Researcher: A phenylalanine on a strand, flanked by lysines and helices, marks the site on our target, a type IV restriction endonuclease Mrr domain-containing protein from a Thermoprotei archaeon.

Target sequence: MRDPANVSCGSELEEARDAVRRLLEGEGFKVELGGAVKGESGHEYKFDVVAWKKGRRICLDFAGPEKGTLLLAMAKALDVRDSDFLLLVRHAPSKLVEMLKGCKSFKAIPYEKLSDLLENLKSYLRSG

Starting nanobody: QVQLVESGGGSVQAGGSLRLSCAASGSTSNIFGYGWFRQAPGKEREGVAALIKIGGVTYYADSVKGRFTVSLDNAKNTVYLQMNSLKPEDTALYYCAADRVITFGPIRTRDFDYWGQGTQVTVSA

A model of the two together, with the target as the first chain:
């Protein structure tokens, strides 16, 4: 039985996540999609992408504009130490950046096209 | 690659003003943050001001708040530091910095990927 109304709307996110994985692997990282990392509190957090290379751990999430998503990202940034945490924000509005103004030591990569994200991420990986 | 070139430094008496410029060239479309740093002789380099391109959000060190203003001319890819009410303690080599990743919070050297060569500001009593 076919369900014609239930076409996946998440394929763009899946493709972006896979592209980020391939970029990280190409830069020498071992990658786990949906990986869990234990914070200082002992709580485990899931990330869209977790990557490791030579004692460097990078955790990446794709952001929605929802307030709850941002609050979770802030909690992760505070609790998961000894890792780079990057929030990947498509179509980042000025209002979102203003909401994050008071956050401490929190990083984001805004992008419009996936290719722009990959270019900036590649540069970030090579500078660190 | 991104290149940053500072200008506008010089000597001024206490209470005076200077405006520093930093022209960014190269692959600037993906630059989302700019910062100004300074280093006095015998001291560590410290963050002075920063600007996030999206939304125009600014940060300032407490020591310069109310006296210095950072701004960006997007059309010219040029960031400015307007320095008013200058004090001898502001004497330092001032550096422009740029970042392809938005960083919220403290203005730290390790968060910026690109650096200029610096321009000297000297404030005499």
């Amino acid at each position: 039985m076919r369900d014609p109304a239930n076409v996946s709307c998440g394929s763009e996110l899946e493709e972006a996540r896979d592209a980020v994985r391939r970029l990280l692997e190409g830069e020498g990282f071992k990658v786990e999609l949906g990986g869990a990392v234990k914070g200082e509190s002992g709580h485990e957090y899931k990330f869209d992408v977790v990557a490791w290379k030579k004692g460097r751990r990078i955790c990446l999430d794709f952001a929605g504009p929802e307030k709850g998503t941002l609050l979770l990202a802030m909690a992760k940034a505070l609790d998961v130490r000894d890792s780079d945490f990057l929030l990947l924000v498509r179509h980042a509005p000025s209002k979102l950046v203003e909401m994050l103004k008071g956050c401490k030591s929190f990083k984001a990569i805004p992008y419009e096209k996936l290719s722009d994200l990959l270019e900036n991420l590649k540069s970030y990986l090579r500078s660190g | 690659q991104v290149q940053l070139v500072e200008s506008g430094g010089g000597s001024v008496q206490a209470g005076g003003s200077l405006r520093l410029s930093c022209a960014a060239s190269g692959s600037t479309s993906n630059i989302f943050g700019y910062g100004w740093f300074r280093q006095a002789p015998g001291k560590e380099r410290e963050g002075v001001a920063a600007l996030i391109k999206i939304g125009g959000v600014t940060y300032y060190a407490d020591s310069v708040k109310g006296r210095f203003t950072v701004s960006l001319d997007n059309a010219k890819n040029t960031v400015y530091l307007q320095m008013n009410s200058l004090k001898p303690e502001d004497t330092a080599l001032y550096y422009c910095a740029a970042d392809r990743v938005i960083t919220f919070g403290p203005i730290r050297t390790r968060d910026f990927d690109y650096w200029g060569q610096g321009t000297q500001v000297t404030v005499s009593a």

Modeller: All structures and outcomes here are computed, and none has been checked by experiment. Numbering runs sequentially along each chain, without an antibody scheme. Each step modifies the parent, the best design so far.

Researcher: Binder Thr103 hydrogen-bonds to target Lys107, while Phe104 nestles against target Val97, Leu100, Lys101, Cys103 and Phe106. Does T103W with F104I retain, exceed or fall short of the parent's binding?

Modeller: It is predicted to fall far short, with no reliable pose. Tryptophan may crowd the strand, or isoleucine may replace the ring poorly.

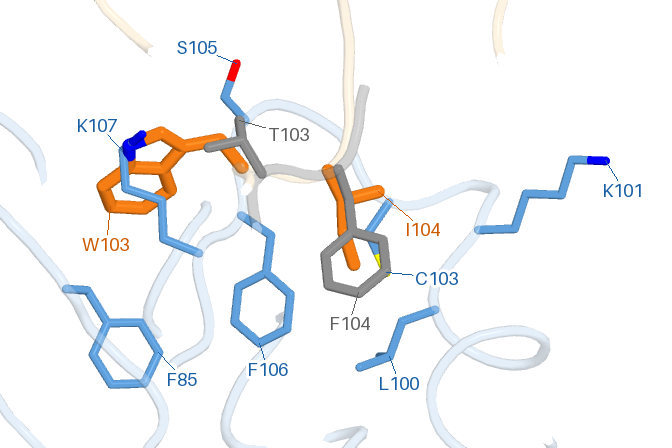
T103W and F104I (old side chains gray, new orange) are overlaid on the parent's pose beside target Leu100, Phe106 and Lys107 (blue). The close-ups each come from a single predicted structure, whose polar contacts are dashed; the discussion ignores those that don't recur across predictions.

Researcher: Binder Gly55 grazes target Ser94 and Glu98, and Val101 contacts target Lys107, Ile109 and Tyr124. Is binding impaired by G55S and V101Y, plus F104L beside target Phe106?

Modeller: Severely, the prediction says. Placement is uncertain, though tyrosine may be too large for valine's space.

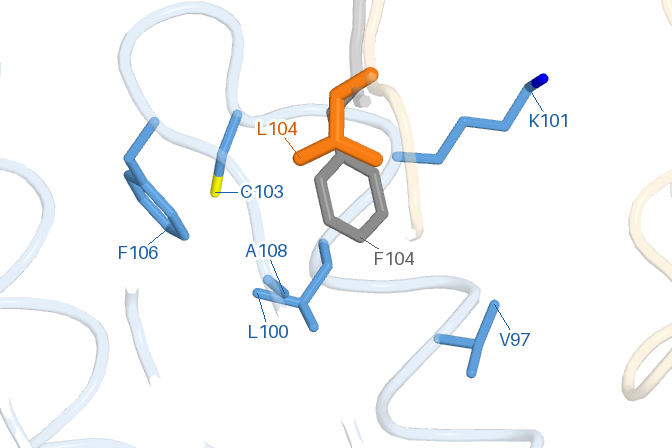
F104L is shown with target Val97, Leu100 and Phe106.

Researcher: Binder Gly105 brushes target Cys103 and Lys104. Is G105E tolerated without loss of affinity?

Modeller: No, predicted affinity drops sharply, leaving no clear pose. Despite the nearby positive charge, the loop may need glycine's small size or flexibility.

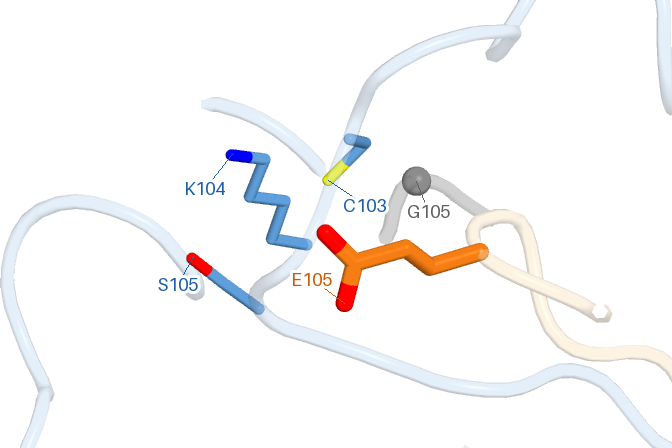
G105E is shown with target Cys103, Lys104 and Ser105.

Researcher: Binder Tyr59 lies against target Lys101 and hydrogen-bonds to its backbone. Where does Y59R land relative to the parent?

Modeller: Far below it in predicted binding. The geometry is unresolved, but arginine plausibly repels the lysine that the ring accommodates.

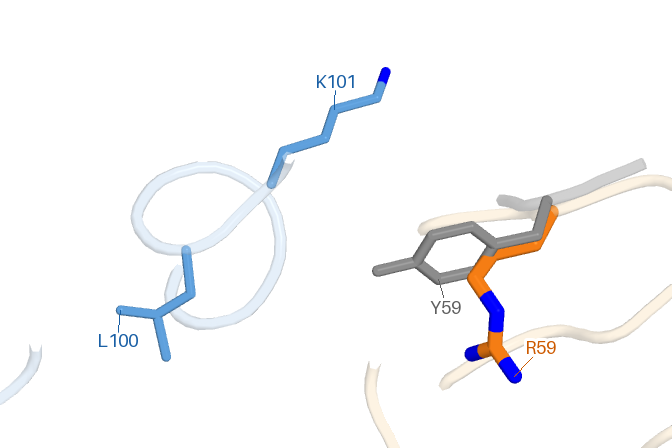
Y59R is shown with target Leu100 and Lys101.

Researcher: Binder Arg108 hydrogen-bonds to target Ser105. Is R108Y likely to gain or lose affinity?

Modeller: It is expected to lose a great deal. No dependable pose emerges; perhaps the rigid ring cannot reproduce arginine's bond.

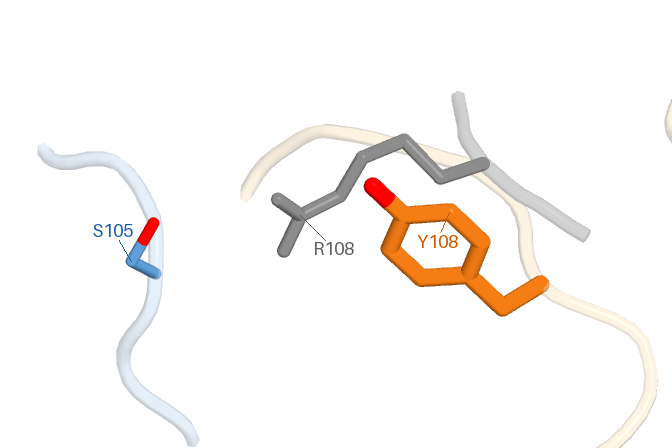
R108Y is shown with target Ser105.

Researcher: Binder Phe32 rests on target Pro110. If built, would F32S beat the parent?

Modeller: Probably not; predicted binding is weaker and the pose uncertain. Aromatic rings stack well on proline, and serine presumably gives that up.

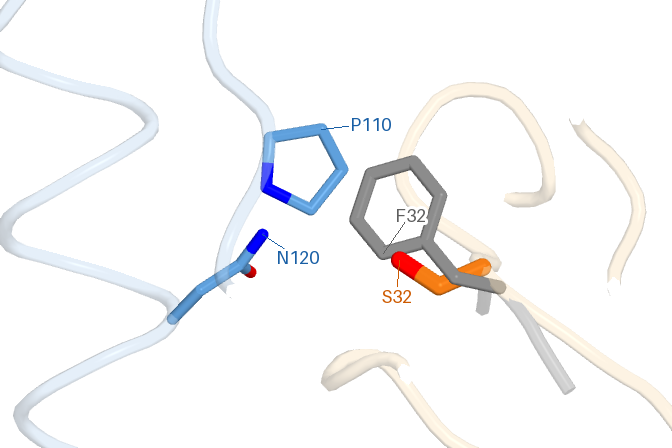
F32S is shown with target Pro110 and Asn120.

Researcher: Binder Ile102 pairs backbones with target Ala108 and touches Pro110, while binder Tyr59 and Phe104 meet target Lys101. Do Y59S, I102P and F104L together match, exceed or trail the parent?

Modeller: They trail it badly in the prediction, without a settled pose. Proline lacks the amide hydrogen used in strand pairing, although any of the substitutions could contribute.

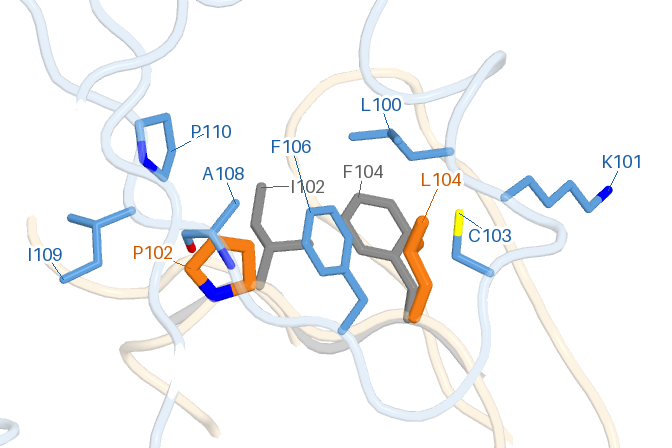
I102P and F104L are overlaid on the parent's pose near target Phe106, Ala108 and Pro110.

Researcher: Do F32Y, I102T and F104K, replacing contacts with target Pro110, Ala108 and Phe106 respectively, impair binding?

Modeller: Yes, predicted binding suffers. The arrangement is unclear, but threonine and lysine probably suit this nonpolar patch poorly.

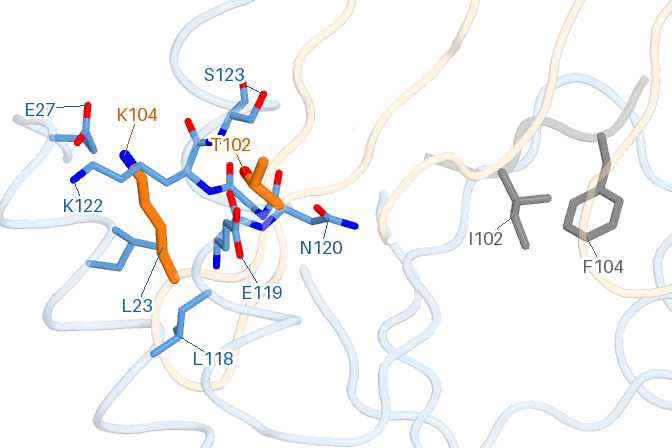
I102T and F104K are overlaid on the parent's pose, with target Leu23, Glu27 and Leu118 through Ser123 drawn.

Researcher: Binder Arg100 touches target Asn120, while Thr103 and Asp113 hydrogen-bond to target Lys107 and Ser127 respectively. Are R100Y, T103V and D113R tolerated together?

Modeller: No, computed affinity falls, with no trustworthy pose. Disrupted polar contacts are a possible cause.

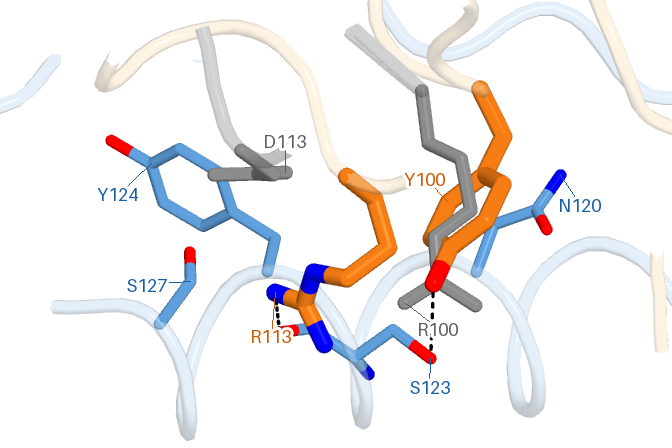
R100Y and D113R are shown with target Asn120, Tyr124 and Ser127.

Researcher: Binder Phe104 sits between target Leu100 and Phe106. Where does F104Y alone land?

Modeller: Above the parent in predicted binding, so it is carried forward. Tyr104 contacts target Val97, Lys101 and Phe106. Binder Gly55 gains a backbone bond to target Ser94, while binder Ile54 and Val57 lose some packing. Keeping a ring may preserve the fit while letting the nanobody shift.

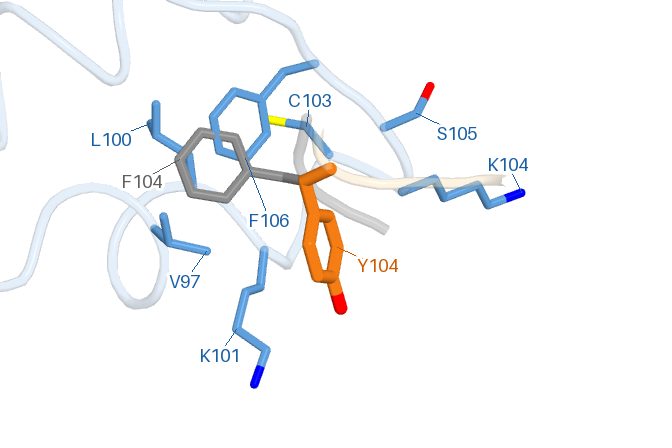
F104Y is shown with target Val97, Lys101 and Phe106.

Researcher: Binder Asn30 now touches target Asp116 and Asn120, Tyr104 meets target Phe106, and Asp113 hydrogen-bonds to target Ser123. Should N30L, Y104F and D113A gain or lose affinity?

Modeller: A large gain is predicted, making this the parent. Leu30 lies against target Asp116 and Glu119, keeping the backbone bond to Asn120. Phe104 regains target Leu100, Tyr59 recovers its bond to target Lys101, and Ala113 makes no lasting contact. Leucine packing or removing a negative charge near an acidic helix may help, but neither is isolated.

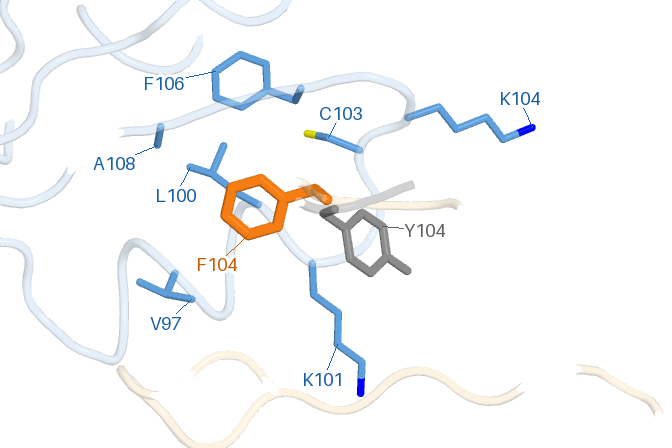
Y104F is shown with target Leu100, Lys101 and Phe106.

Researcher: Binder Leu30 meets that helix, Phe32 meets target Pro110, and Val101 meets target Ile109 and Tyr124. Would a variant with L30A, F32N and V101I beat the parent?

Modeller: Probably not; it is modelled as far weaker, with no definite pose. Lost nonpolar surface at binder positions 30 and 32 could be responsible.

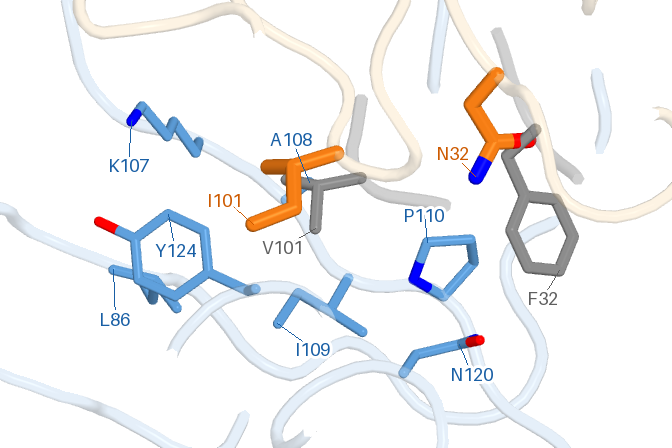
F32N and V101I are shown with target Ile109, Pro110 and Tyr124.

Researcher: Binder Thr103 hydrogen-bonds to target Lys107, and binder Pro106 has no stable contact. Does T103S with P106E retain, exceed or fall short of the parent's binding?

Modeller: It exceeds it in the prediction, and both substitutions stay. Ser103 only grazes target Lys107, as Glu106 does target Lys104. Such light contacts hardly explain the gain, though charge attraction might contribute.

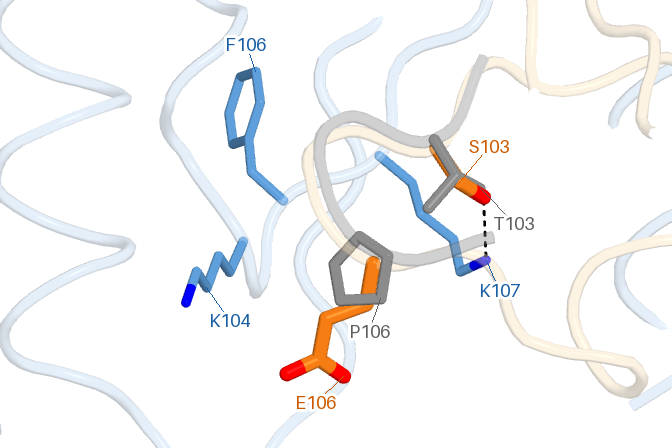
T103S and P106E are shown with target Lys104 and Lys107.

Researcher: Binder Gly55 skims target Ser94 and Glu98, while binder Ala113 lacks a steady partner. Is binding impaired by G55D with A113F?

Modeller: Yes, heavily, according to the prediction. The pose is indeterminate, but aspartate may repel target Glu98.

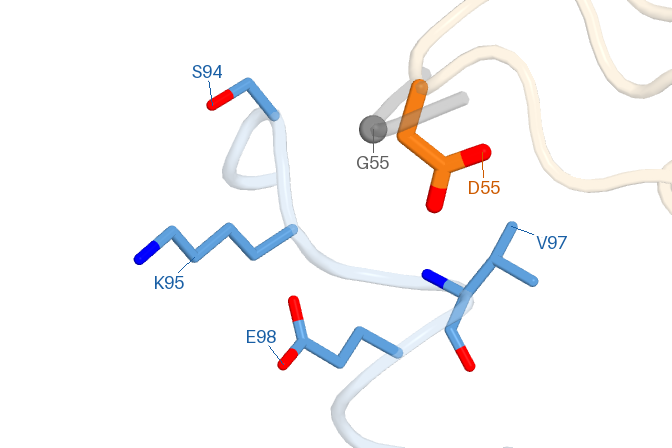
G55D is shown with target Ser94 and Glu98.

Researcher: Binder Leu30 contacts target Asp116, Glu119 and Asn120, Phe32 covers target Pro110, and binder Gly33 has no regular contact. Are L30N, F32Y and G33I tolerated?

Modeller: No, predicted affinity declines. Asn30 hydrogen-bonds to target Glu119 but loses target Asp116 and the backbone bond to Asn120. Tyr32 keeps the proline contact, and Ile33 finds no partner. Poorer helix packing or strain from replacing glycine could explain it.

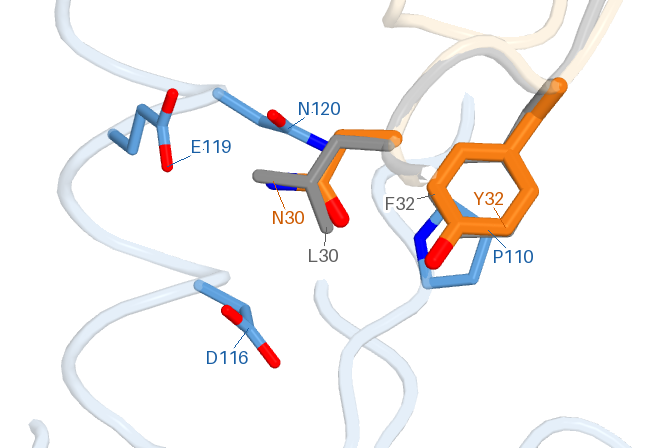
L30N and F32Y are shown with target Pro110, Glu119 and Asn120.

Researcher: Binder Arg100 now salt-bridges target Glu119 and hydrogen-bonds to Asn120, while Phe104 contacts target Leu100, Phe106 and Ala108. Where does R100H with F104L land?

Modeller: Far below the parent in computed binding, with no convincing pose. Histidine, shorter and mostly neutral, probably loses the bridge, and leucine may underfill the ring's space.

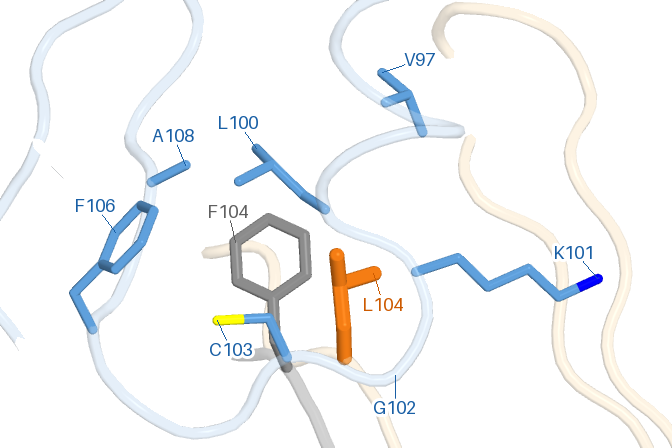
F104L is shown with target Leu100, Phe106 and Ala108.

Researcher: Binder Gly55 lies by target Glu98, and Ile102 covers target Ala108 and Pro110. Is G55Y with I102V likely to gain or lose affinity?

Modeller: A large loss is expected, and placement is doubtful. Tyrosine may clash with the helix, or valine may leave a gap.

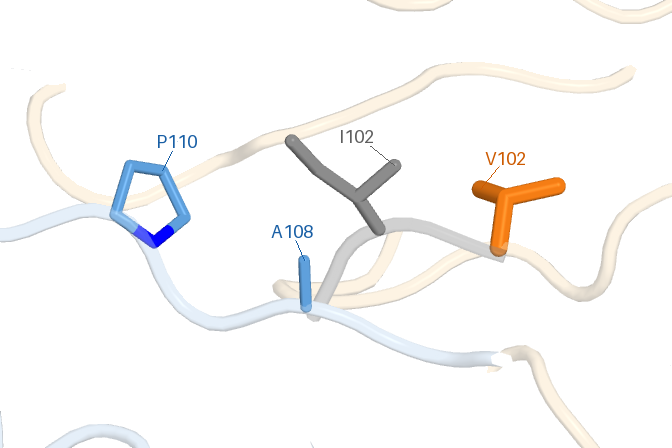
I102V is overlaid on the parent's pose beside target Ala108 and Pro110.

Researcher: Binder Leu30 leans on target Asp116 and Glu119, and Asp111 salt-bridges target Lys107. If built, would L30R with D111E beat the parent?

Modeller: Probably not; predicted binding is far weaker, with no secure pose. The charges look suitable, so the longer side chains may fit badly.

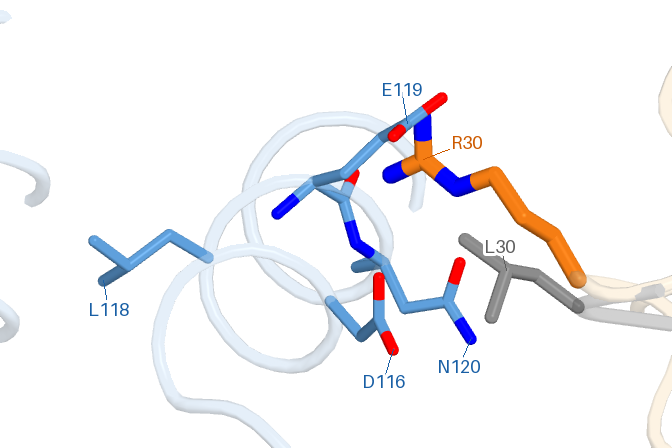
L30R is overlaid on the parent's pose near target Asp116, Glu119 and Asn120.

Researcher: Which design comes out best?

Modeller: The one carrying N30L, T103S, P106E and D113A, with a confidently modelled interface and far better predicted binding than the start: QVQLVESGGGSVQAGGSLRLSCAASGSTSLIFGYGWFRQAPGKEREGVAALIKIGGVTYYADSVKGRFTVSLDNAKNTVYLQMNSLKPEDTALYYCAADRVISFGEIRTRDFAYWGQGTQVTVSA

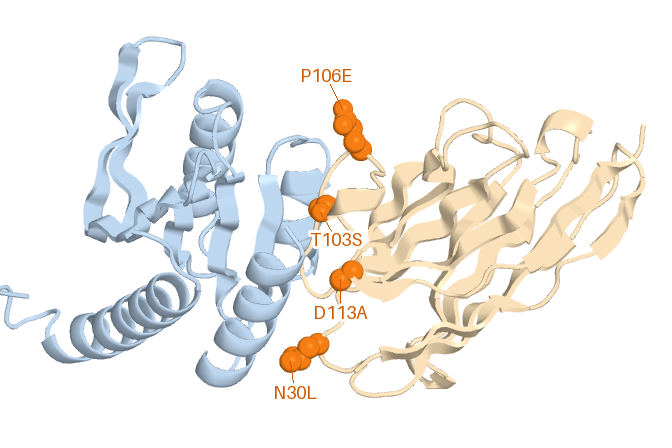
The final complex shows the target in pale blue, the binder in pale orange and the substituted side chains as orange spheres.

Researcher: What does this target want from a binder?

Modeller: The predictions favor a CDR3 loop that follows the target's strand, with nonpolar Val101 against target Ile109 and Tyr124, and Ile102 pairing backbones with target Ala108. They favor an aromatic ring at binder position 104, beside target Phe106, supported by Phe32 on target Pro110 and Tyr59 on target Lys101. Binder Ile52, Ile54 and Val57 cover target Val97.

Around this core, the favored design sets Leu30 against the acidic helix and forms salt bridges from Arg100 to target Glu119 and from Asp111 to target Lys107.

Avoid F32S, Y59R, G105E and R108Y, each of which lowers predicted binding alone. Replacing binder Gly55, Val101 or Ile102, or removing the ring at 104, also looks risky, although that evidence comes only from combined substitutions.